Engineer: The surface our minibinder covers is a stretch of β-strands and an adjoining loop on a fluoroacetyl-CoA-specific thioesterase-like domain-containing protein from Thermotogae.

Target: MKLGELAGMTRSFEISINDSSMRWAETPAGESLDLVSTSGLLRVIHECSFSVLEDYLSHEMLAVVVRTEITHVAPLKMGEGVTVEMEVQCPRDDVLVFMGKIACRGKQKAFFSTERRIVNVEQLGRKLSEEN

Starting binder: MEEELENLLPSPEDLLNITEEEAEELAERLAEVVMRERGGEEAESVNVEPVESEFGDLKVIVISVRFPDGKEFVADIIVDEDDVRLRGPRFKN

Folding the sequences together gives this model.
């Protein structure tokens, strides 16, 4: 596995957000606007970042999101086509950072960064067993 | 380089009220730091895109410095009423 090959790589995703679990629904007044929630955007970011690294990740390893930052600057309606652009940095052998933006028809909706740590599945499992 | 870039950032008030000309001047000053870090290589272009939040006094100013070899330096300046910070200065391919 050569995660360093991802360093400097860029990816672009064209998607539509239709999963109702991503809809903003905290209040009835806001619900009528049919907007994508910030948590829905976070899910999109995390899913897109995983799709970039998936083929580079061995079965023994996890890529755990440990930090994500989002600046949600404009509302996005459910079902609209969006572009997710991200670039990858690899500051350490076991760290990947994905940085980018979400736009709809050229208008910026959010800016983000997400950090993933590469963790051995067996080692994590042992640590969990030791808590009990 | 990150510390030097951060030291060039104006106050939150100045950035929230920044004119297009002022944003371009800021981007050029930041680009000078980037070019120095690349051994003095001249940038092909310097671009700035201020993005206003529709949710209040929040702004993201996107800085891009493109080099002839296809490398691009990008950074986001995140501004609100009380704070300004640089997010993710990086090179992309």
């Amino acid at each position: 596995m050569k995660l360093g090959e991802l360093a400097g790589m860029t990816r672009s995703f064209e998607i539509s957000i239709n999963d109702s679990s991503m809809r903003w629904a905290e209040t009835p007044a806001g619900e009528s606007l049919d907007l994508v929630s910030t948590s829905g955007l976070l899910r999109v970011i995390h899913e897109c970042s995983f799709s970039v690294l998936e083929d580079y990740l061995s079965h023994e390893m996890l890529a755990v999101v440990v930090r994500t930052e989002i600046t949600h600057v404009a509302p996005l309606k459910m079902g609209e086509g969006v572009t997710v652009e991200m670039e990858v940095q690899c500051p350490r052998d076991d760290v990947l950072v994905f940085m980018g933006k979400i736009a709809c028809r050229g208008k910026q909706k959010a800016f983000f960064s997400t950090e993933r740590r590469i963790v051995n599945v067996e080692q994590l499992g042992r640590k969990l067993s030791e808590e009990n | 380089m990150e510390e030097e870039l951060e030291n060039l950032l104006p106050s939150p008030e100045d950035l929230l009220n920044i004119t297009e000309e002022e944003a371009e001047e800021l981007a050029e000053r930041l680009a000078e730091v980037v070019m120095r870090e690349r051994g003095g290589e001249e940038a092909e272009s310097v671009n700035v895109e201020p993005v206003e939040s529709e949710f209040g006094d929040l702004k993201v100013i996107v800085i891009s410095v493109r080099f002839p070899d296809g490398k691009e330096f990008v950074a986001d300046i995140i501004v609100d009423e009380d704070d300004v910070r640089l997010r993710g200065p990086r090179f992309k391919n």

Analyst: Structures and outcomes here are all computed, so any statement about binding is a prediction, not a measurement. Positions refer to the binder, while names like F111 refer to the target.

Engineer: We begin with V to Y at position 51, S to T at position 53 and F to M at position 55. Valine touches Q108 and F111, serine V73, and phenylalanine the stretch H72 to P75. What happens?

Analyst: The variant comes out far behind in the prediction. It has no reliable pose, so the cause is unclear, and the start remains the incumbent, our best so far.

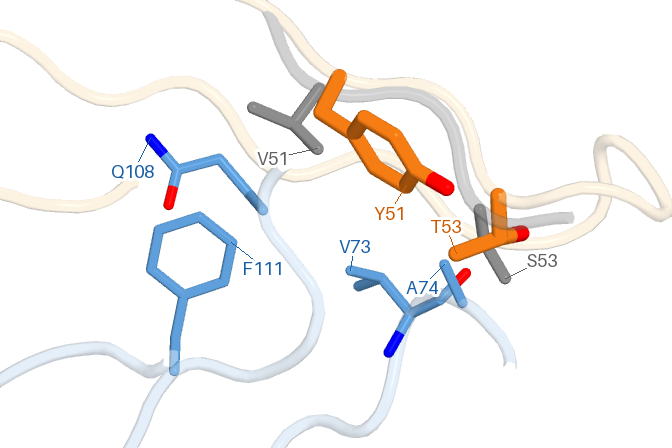
V to Y at position 51 and S to T at position 53 near V73 and F111, with old side chains gray, new ones orange and target residues blue. Dashes in these pictures mark polar contacts in a single prediction; the text counts only contacts that most of the models share.

Engineer: What about V to A at position 60 and R to N at position 87? Valine contacts T71 and F111; arginine pairs with E69 and touches T71, M99 and F111.

Analyst: The modelled interaction gets weaker, and the placement is uncertain. Both side chains shrink, perhaps leaving F111 poorly covered.

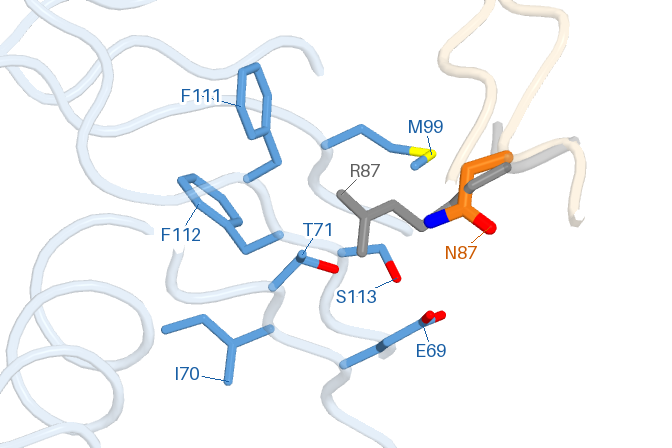
R to N at position 87 near E69, T71 and F111.

Engineer: And V to L at position 60, again over T71 and F111, with K to Y at position 92, which rests on T10 and E87?

Analyst: The predicted effect is strongly negative. Extra bulk may not fit, but no dependable pose shows where.

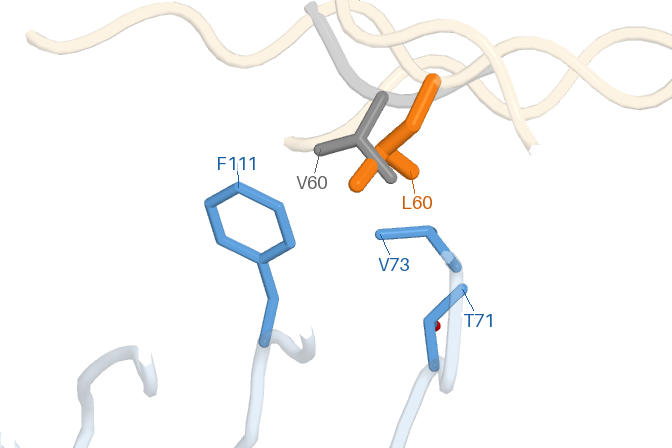
V to L at position 60 near T71, V73 and F111.

Engineer: Take F to R at position 55 alone, where the ring lies along H72 to P75.

Analyst: It is predicted to be very harmful, with no settled pose. The largely nonpolar V73, A74 and P75 probably suit a ring better than a charge.

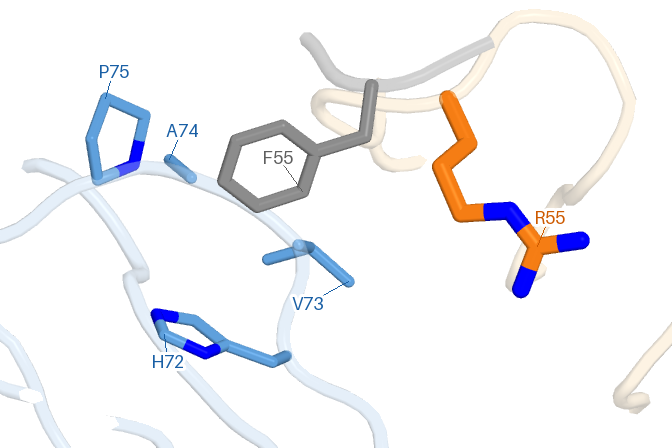
F to R at position 55 beside H72 to P75.

Engineer: Next are E to D at position 54 and F to W at position 91. Their backbones hydrogen-bond to V73 and Q89 respectively, and the glutamate touches A74 and P75.

Analyst: The pair is predicted to be harmless, and the incumbent stays. Both backbone bonds survive, as they need no particular side chain. Aspartate gains a salt bridge to K107 while position 87 loses its bridge to E69, possibly an even trade.

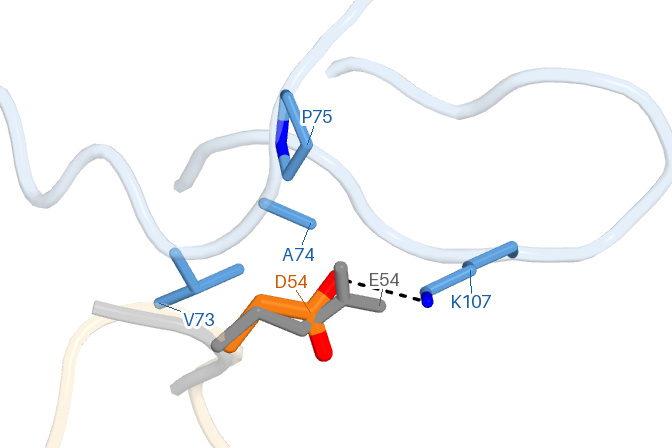
E to D at position 54 near V73 and K107.

Engineer: How about S to D at position 53, against V73, and K to E at position 92, against T10 and E87?

Analyst: That is far inferior by the score, and no pose is trustworthy. Acids beside nonpolar V73 and acidic E87 could each be costly.

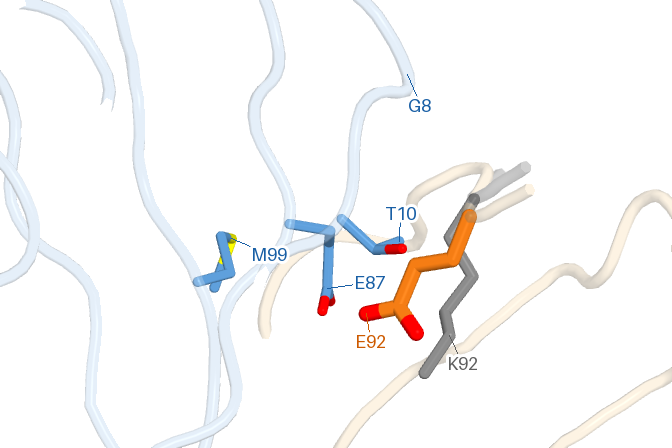
K to E at position 92 near T10 and E87.

Engineer: Consider R to Y at position 90, F to W at position 91 and K to L at position 92. Arginine bridges to E87 and touches Q89 and M99, the phenylalanine backbone binds Q89, and lysine contacts T10 and E87.

Analyst: This comes out ahead in the prediction and becomes the incumbent. Tyrosine lies on E87, M99 and G100, the backbone bond moves to E87, and leucine meets E85 and M86. Position 49 gains a bond to Q108 and position 76 reaches F111, while position 93 loses its bonds to G8. The strand apparently shifts into better packing, though no single edit can be credited.

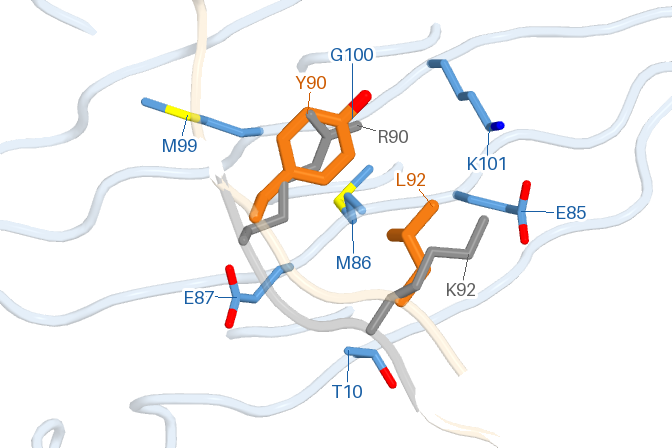
R to Y at position 90 and K to L at position 92 near E85, E87 and M99.

Engineer: From there, take I to F at position 78, R to M at position 87 and Y to E at position 90. Isoleucine grazes T71, arginine contacts E69, T71, F111 and F112, and tyrosine covers E87, M99 and G100.

Analyst: The modelled interaction gets much weaker, without a credible pose. Trading the ring for an acid near E87 is one possible cause.

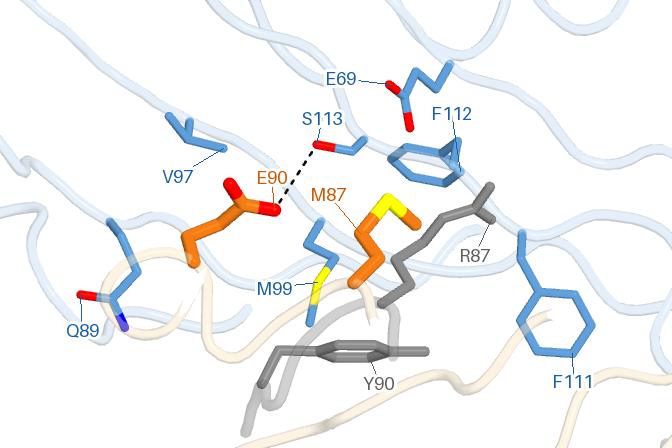
R to M at position 87 and Y to E at position 90 near E69, M99 and F111.

Engineer: What of D to N at position 76, R to L at position 85 and L to K at position 92? They currently contact F111, E69, and E85 with M86, respectively.

Analyst: The predicted effect is negative. Asparagine only brushes F111, leucine finds no lasting partner, and lysine returns to T10 and E87. Losing the E69 salt bridge from position 85 may contribute.

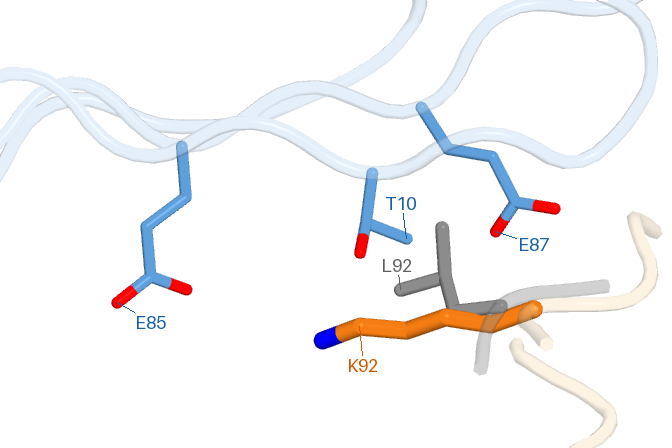
L to K at position 92 near T10, E85 and E87.

Engineer: And F to Q at position 55, replacing the ring on H72 to P75?

Analyst: It comes out well behind in the prediction, with no reliable placement. A neutral polar side chain also fares badly, suggesting that the ring's packing matters.

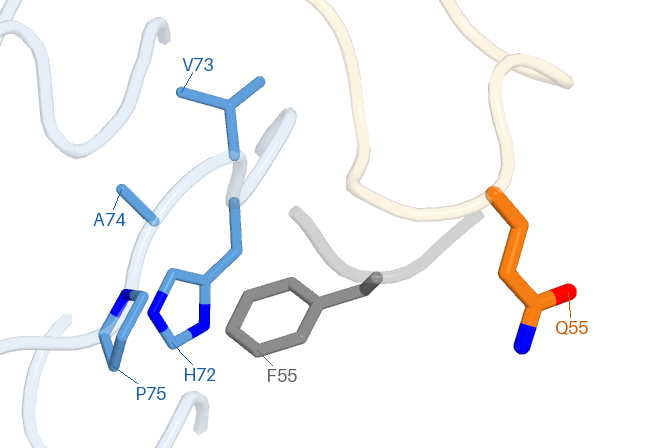
F to Q at position 55 beside H72 to P75.

Engineer: Now V to N at position 51, E to W at position 54 and F to V at position 55. Valine touches V73 and Q108, glutamate holds the loop and now K107, and phenylalanine lines the loop.

Analyst: Together they are predicted to be very harmful. Asparagine keeps only Q108, tryptophan holds the loop but loses K107, and the new valine makes no stable contact. Being nonpolar seems insufficient at position 55 without reach.

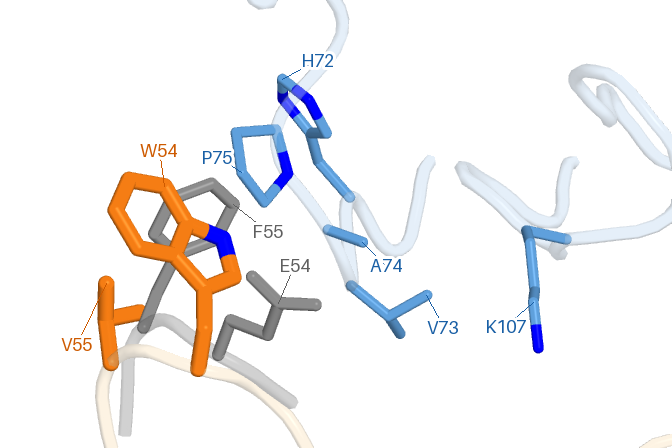
E to W at position 54 and F to V at position 55 near V73, P75 and K107.

Engineer: What does R to L at position 87 do? Arginine has a salt bridge to E69, hydrogen bonds to T71 and the F111 backbone, and packing on F111 and F112.

Analyst: It is superior by the score, giving a new incumbent. Leucine gives up those polar bonds and nestles against M99, F111 and F112. This greasy patch probably prefers a compact hydrocarbon to a charge that must shed water.

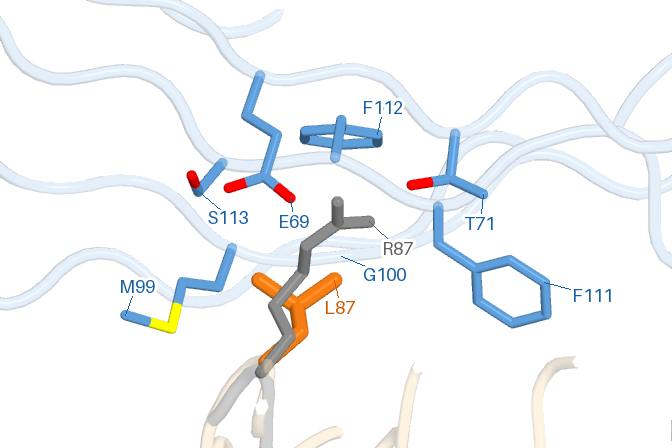
R to L at position 87 near M99, F111 and F112.

Engineer: Then come S to Y at position 53, E to D at position 54 and Y to I at position 90. Serine touches V73, glutamate the loop and K107, and tyrosine E87, M99 and G100.

Analyst: The predicted effect is sharply negative, and the pose is uncertain. Aspartate was tolerated earlier, so suspicion leans toward the other edits.

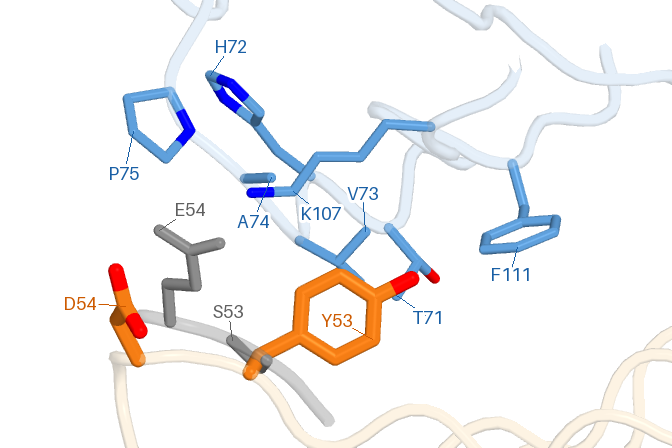
S to Y at position 53 and E to D at position 54 near V73 and K107.

Engineer: At those same contacts, what about S to I at position 53, E to Y at position 54 and Y to I at position 90?

Analyst: The variant is far inferior by the score, with no dependable pose. Like the previous round, it enlarges position 53 and removes the ring at position 90; either could be responsible.

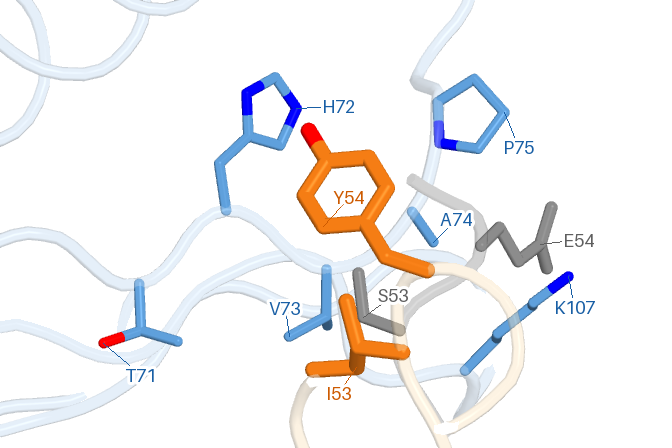
S to I at position 53 and E to Y at position 54 near V73 and K107.

Engineer: Take L to M at position 58, D to N at position 76 and R to M at position 85, which contact T71, F111 and E69 respectively.

Analyst: The modelled interaction gets weaker. The T71 and F111 contacts persist, but methionine scarcely reaches E69, making the lost salt bridge a likely cause.

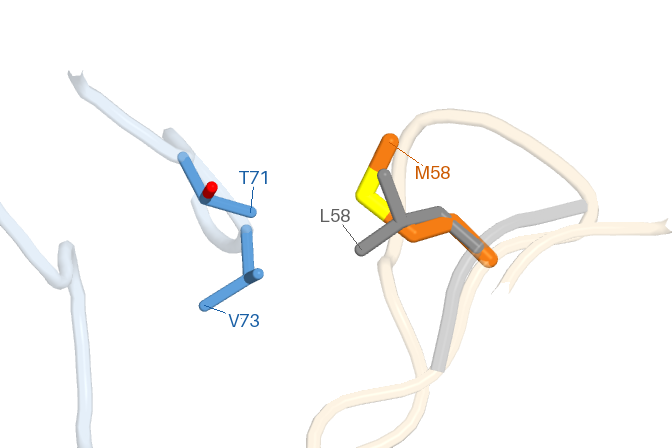
L to M at position 58 near T71 and V73.

Engineer: And R to Y at position 85, the E69 partner, with L to F at position 87, on M99, F111 and F112?

Analyst: They come out behind in the prediction. Tyrosine hydrogen-bonds to E69, and phenylalanine adds contacts with E69 and S113. A neutral bond may not replace the charge pair, or the larger ring may crowd the patch.

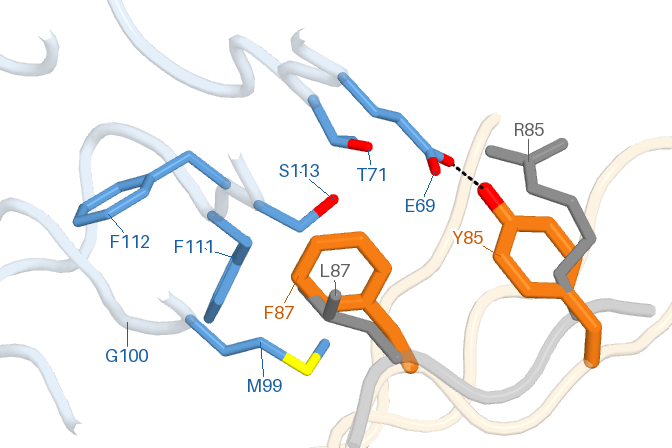
R to Y at position 85 and L to F at position 87 near E69, M99 and F111.

Engineer: What about W to F at position 91? Tryptophan leans on E87 and binds it through the backbone.

Analyst: It is about level by the score, so tryptophan stays. The backbone bond remains, and the lost packing apparently matters little.

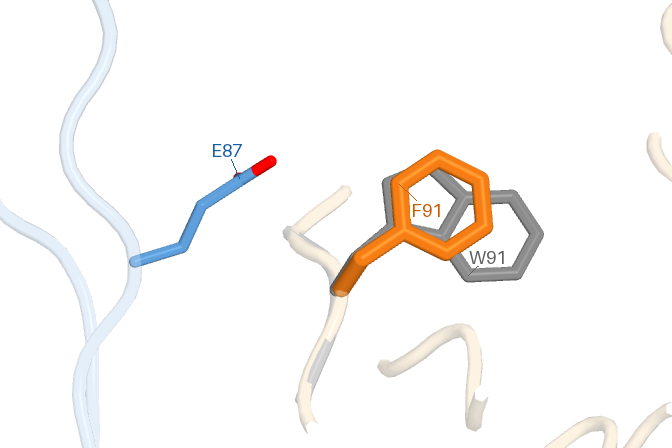
W to F at position 91 beside E87.

Engineer: Consider V to E at position 62, where valine touches F111, and W to T at position 91, against E87.

Analyst: The pair is predicted to be helpful and is carried forward. Glutamate forms a salt bridge with K101 and a hydrogen bond to Q108, which position 49 releases. Threonine keeps the backbone bond and adds another hydrogen bond to E87. Both plausibly suit these polar neighbours, but their contributions cannot be separated.

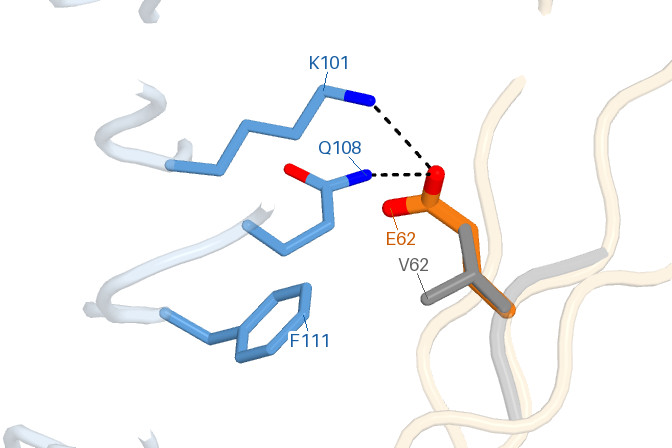
V to E at position 62 near K101, Q108 and F111.

Engineer: Which design is best overall?

Analyst: That one, far ahead of the start in the prediction and with a confidently modelled interface. It carries glutamate at position 62, leucine at 87, tyrosine at 90, threonine at 91 and leucine at 92.

Final binder: MEEELENLLPSPEDLLNITEEEAEELAERLAEVVMRERGGEEAESVNVEPVESEFGDLKVIEISVRFPDGKEFVADIIVDEDDVRLLGPYTLN

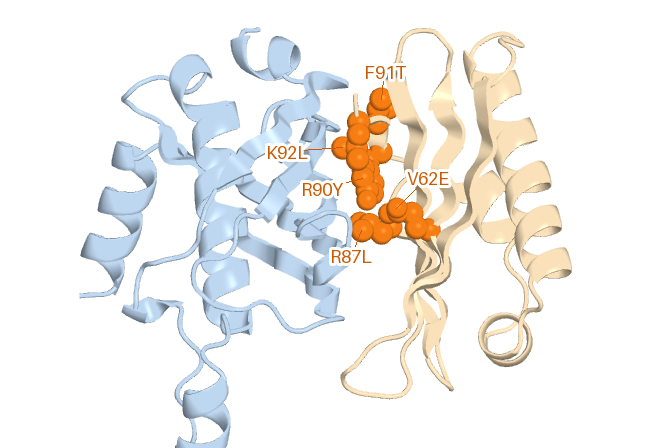
The final complex, with the target pale blue, the binder pale orange and side chains that differ from the start as orange spheres.

Engineer: So what does this target want?

Analyst: The predictions favor phenylalanine at position 55 along H72 to P75 and leucine at position 87 on M99, F111 and F112, the preferences best supported by single edits. Grouped edits suggest a small residue at position 53, valine at 60 on F111, tyrosine at 90 over M99, and leucine at 92 by M86.

Around that packing, they favor matched charges: arginine at position 85 for E69, and acids at 54 for K107 and 62 for K101. Position 91 tolerates varied side chains while its backbone binds E87. They argue against replacing the ring at 55 and, more tentatively, against enlarging 53, dropping the charge at 85 or putting acids at 90 and 92.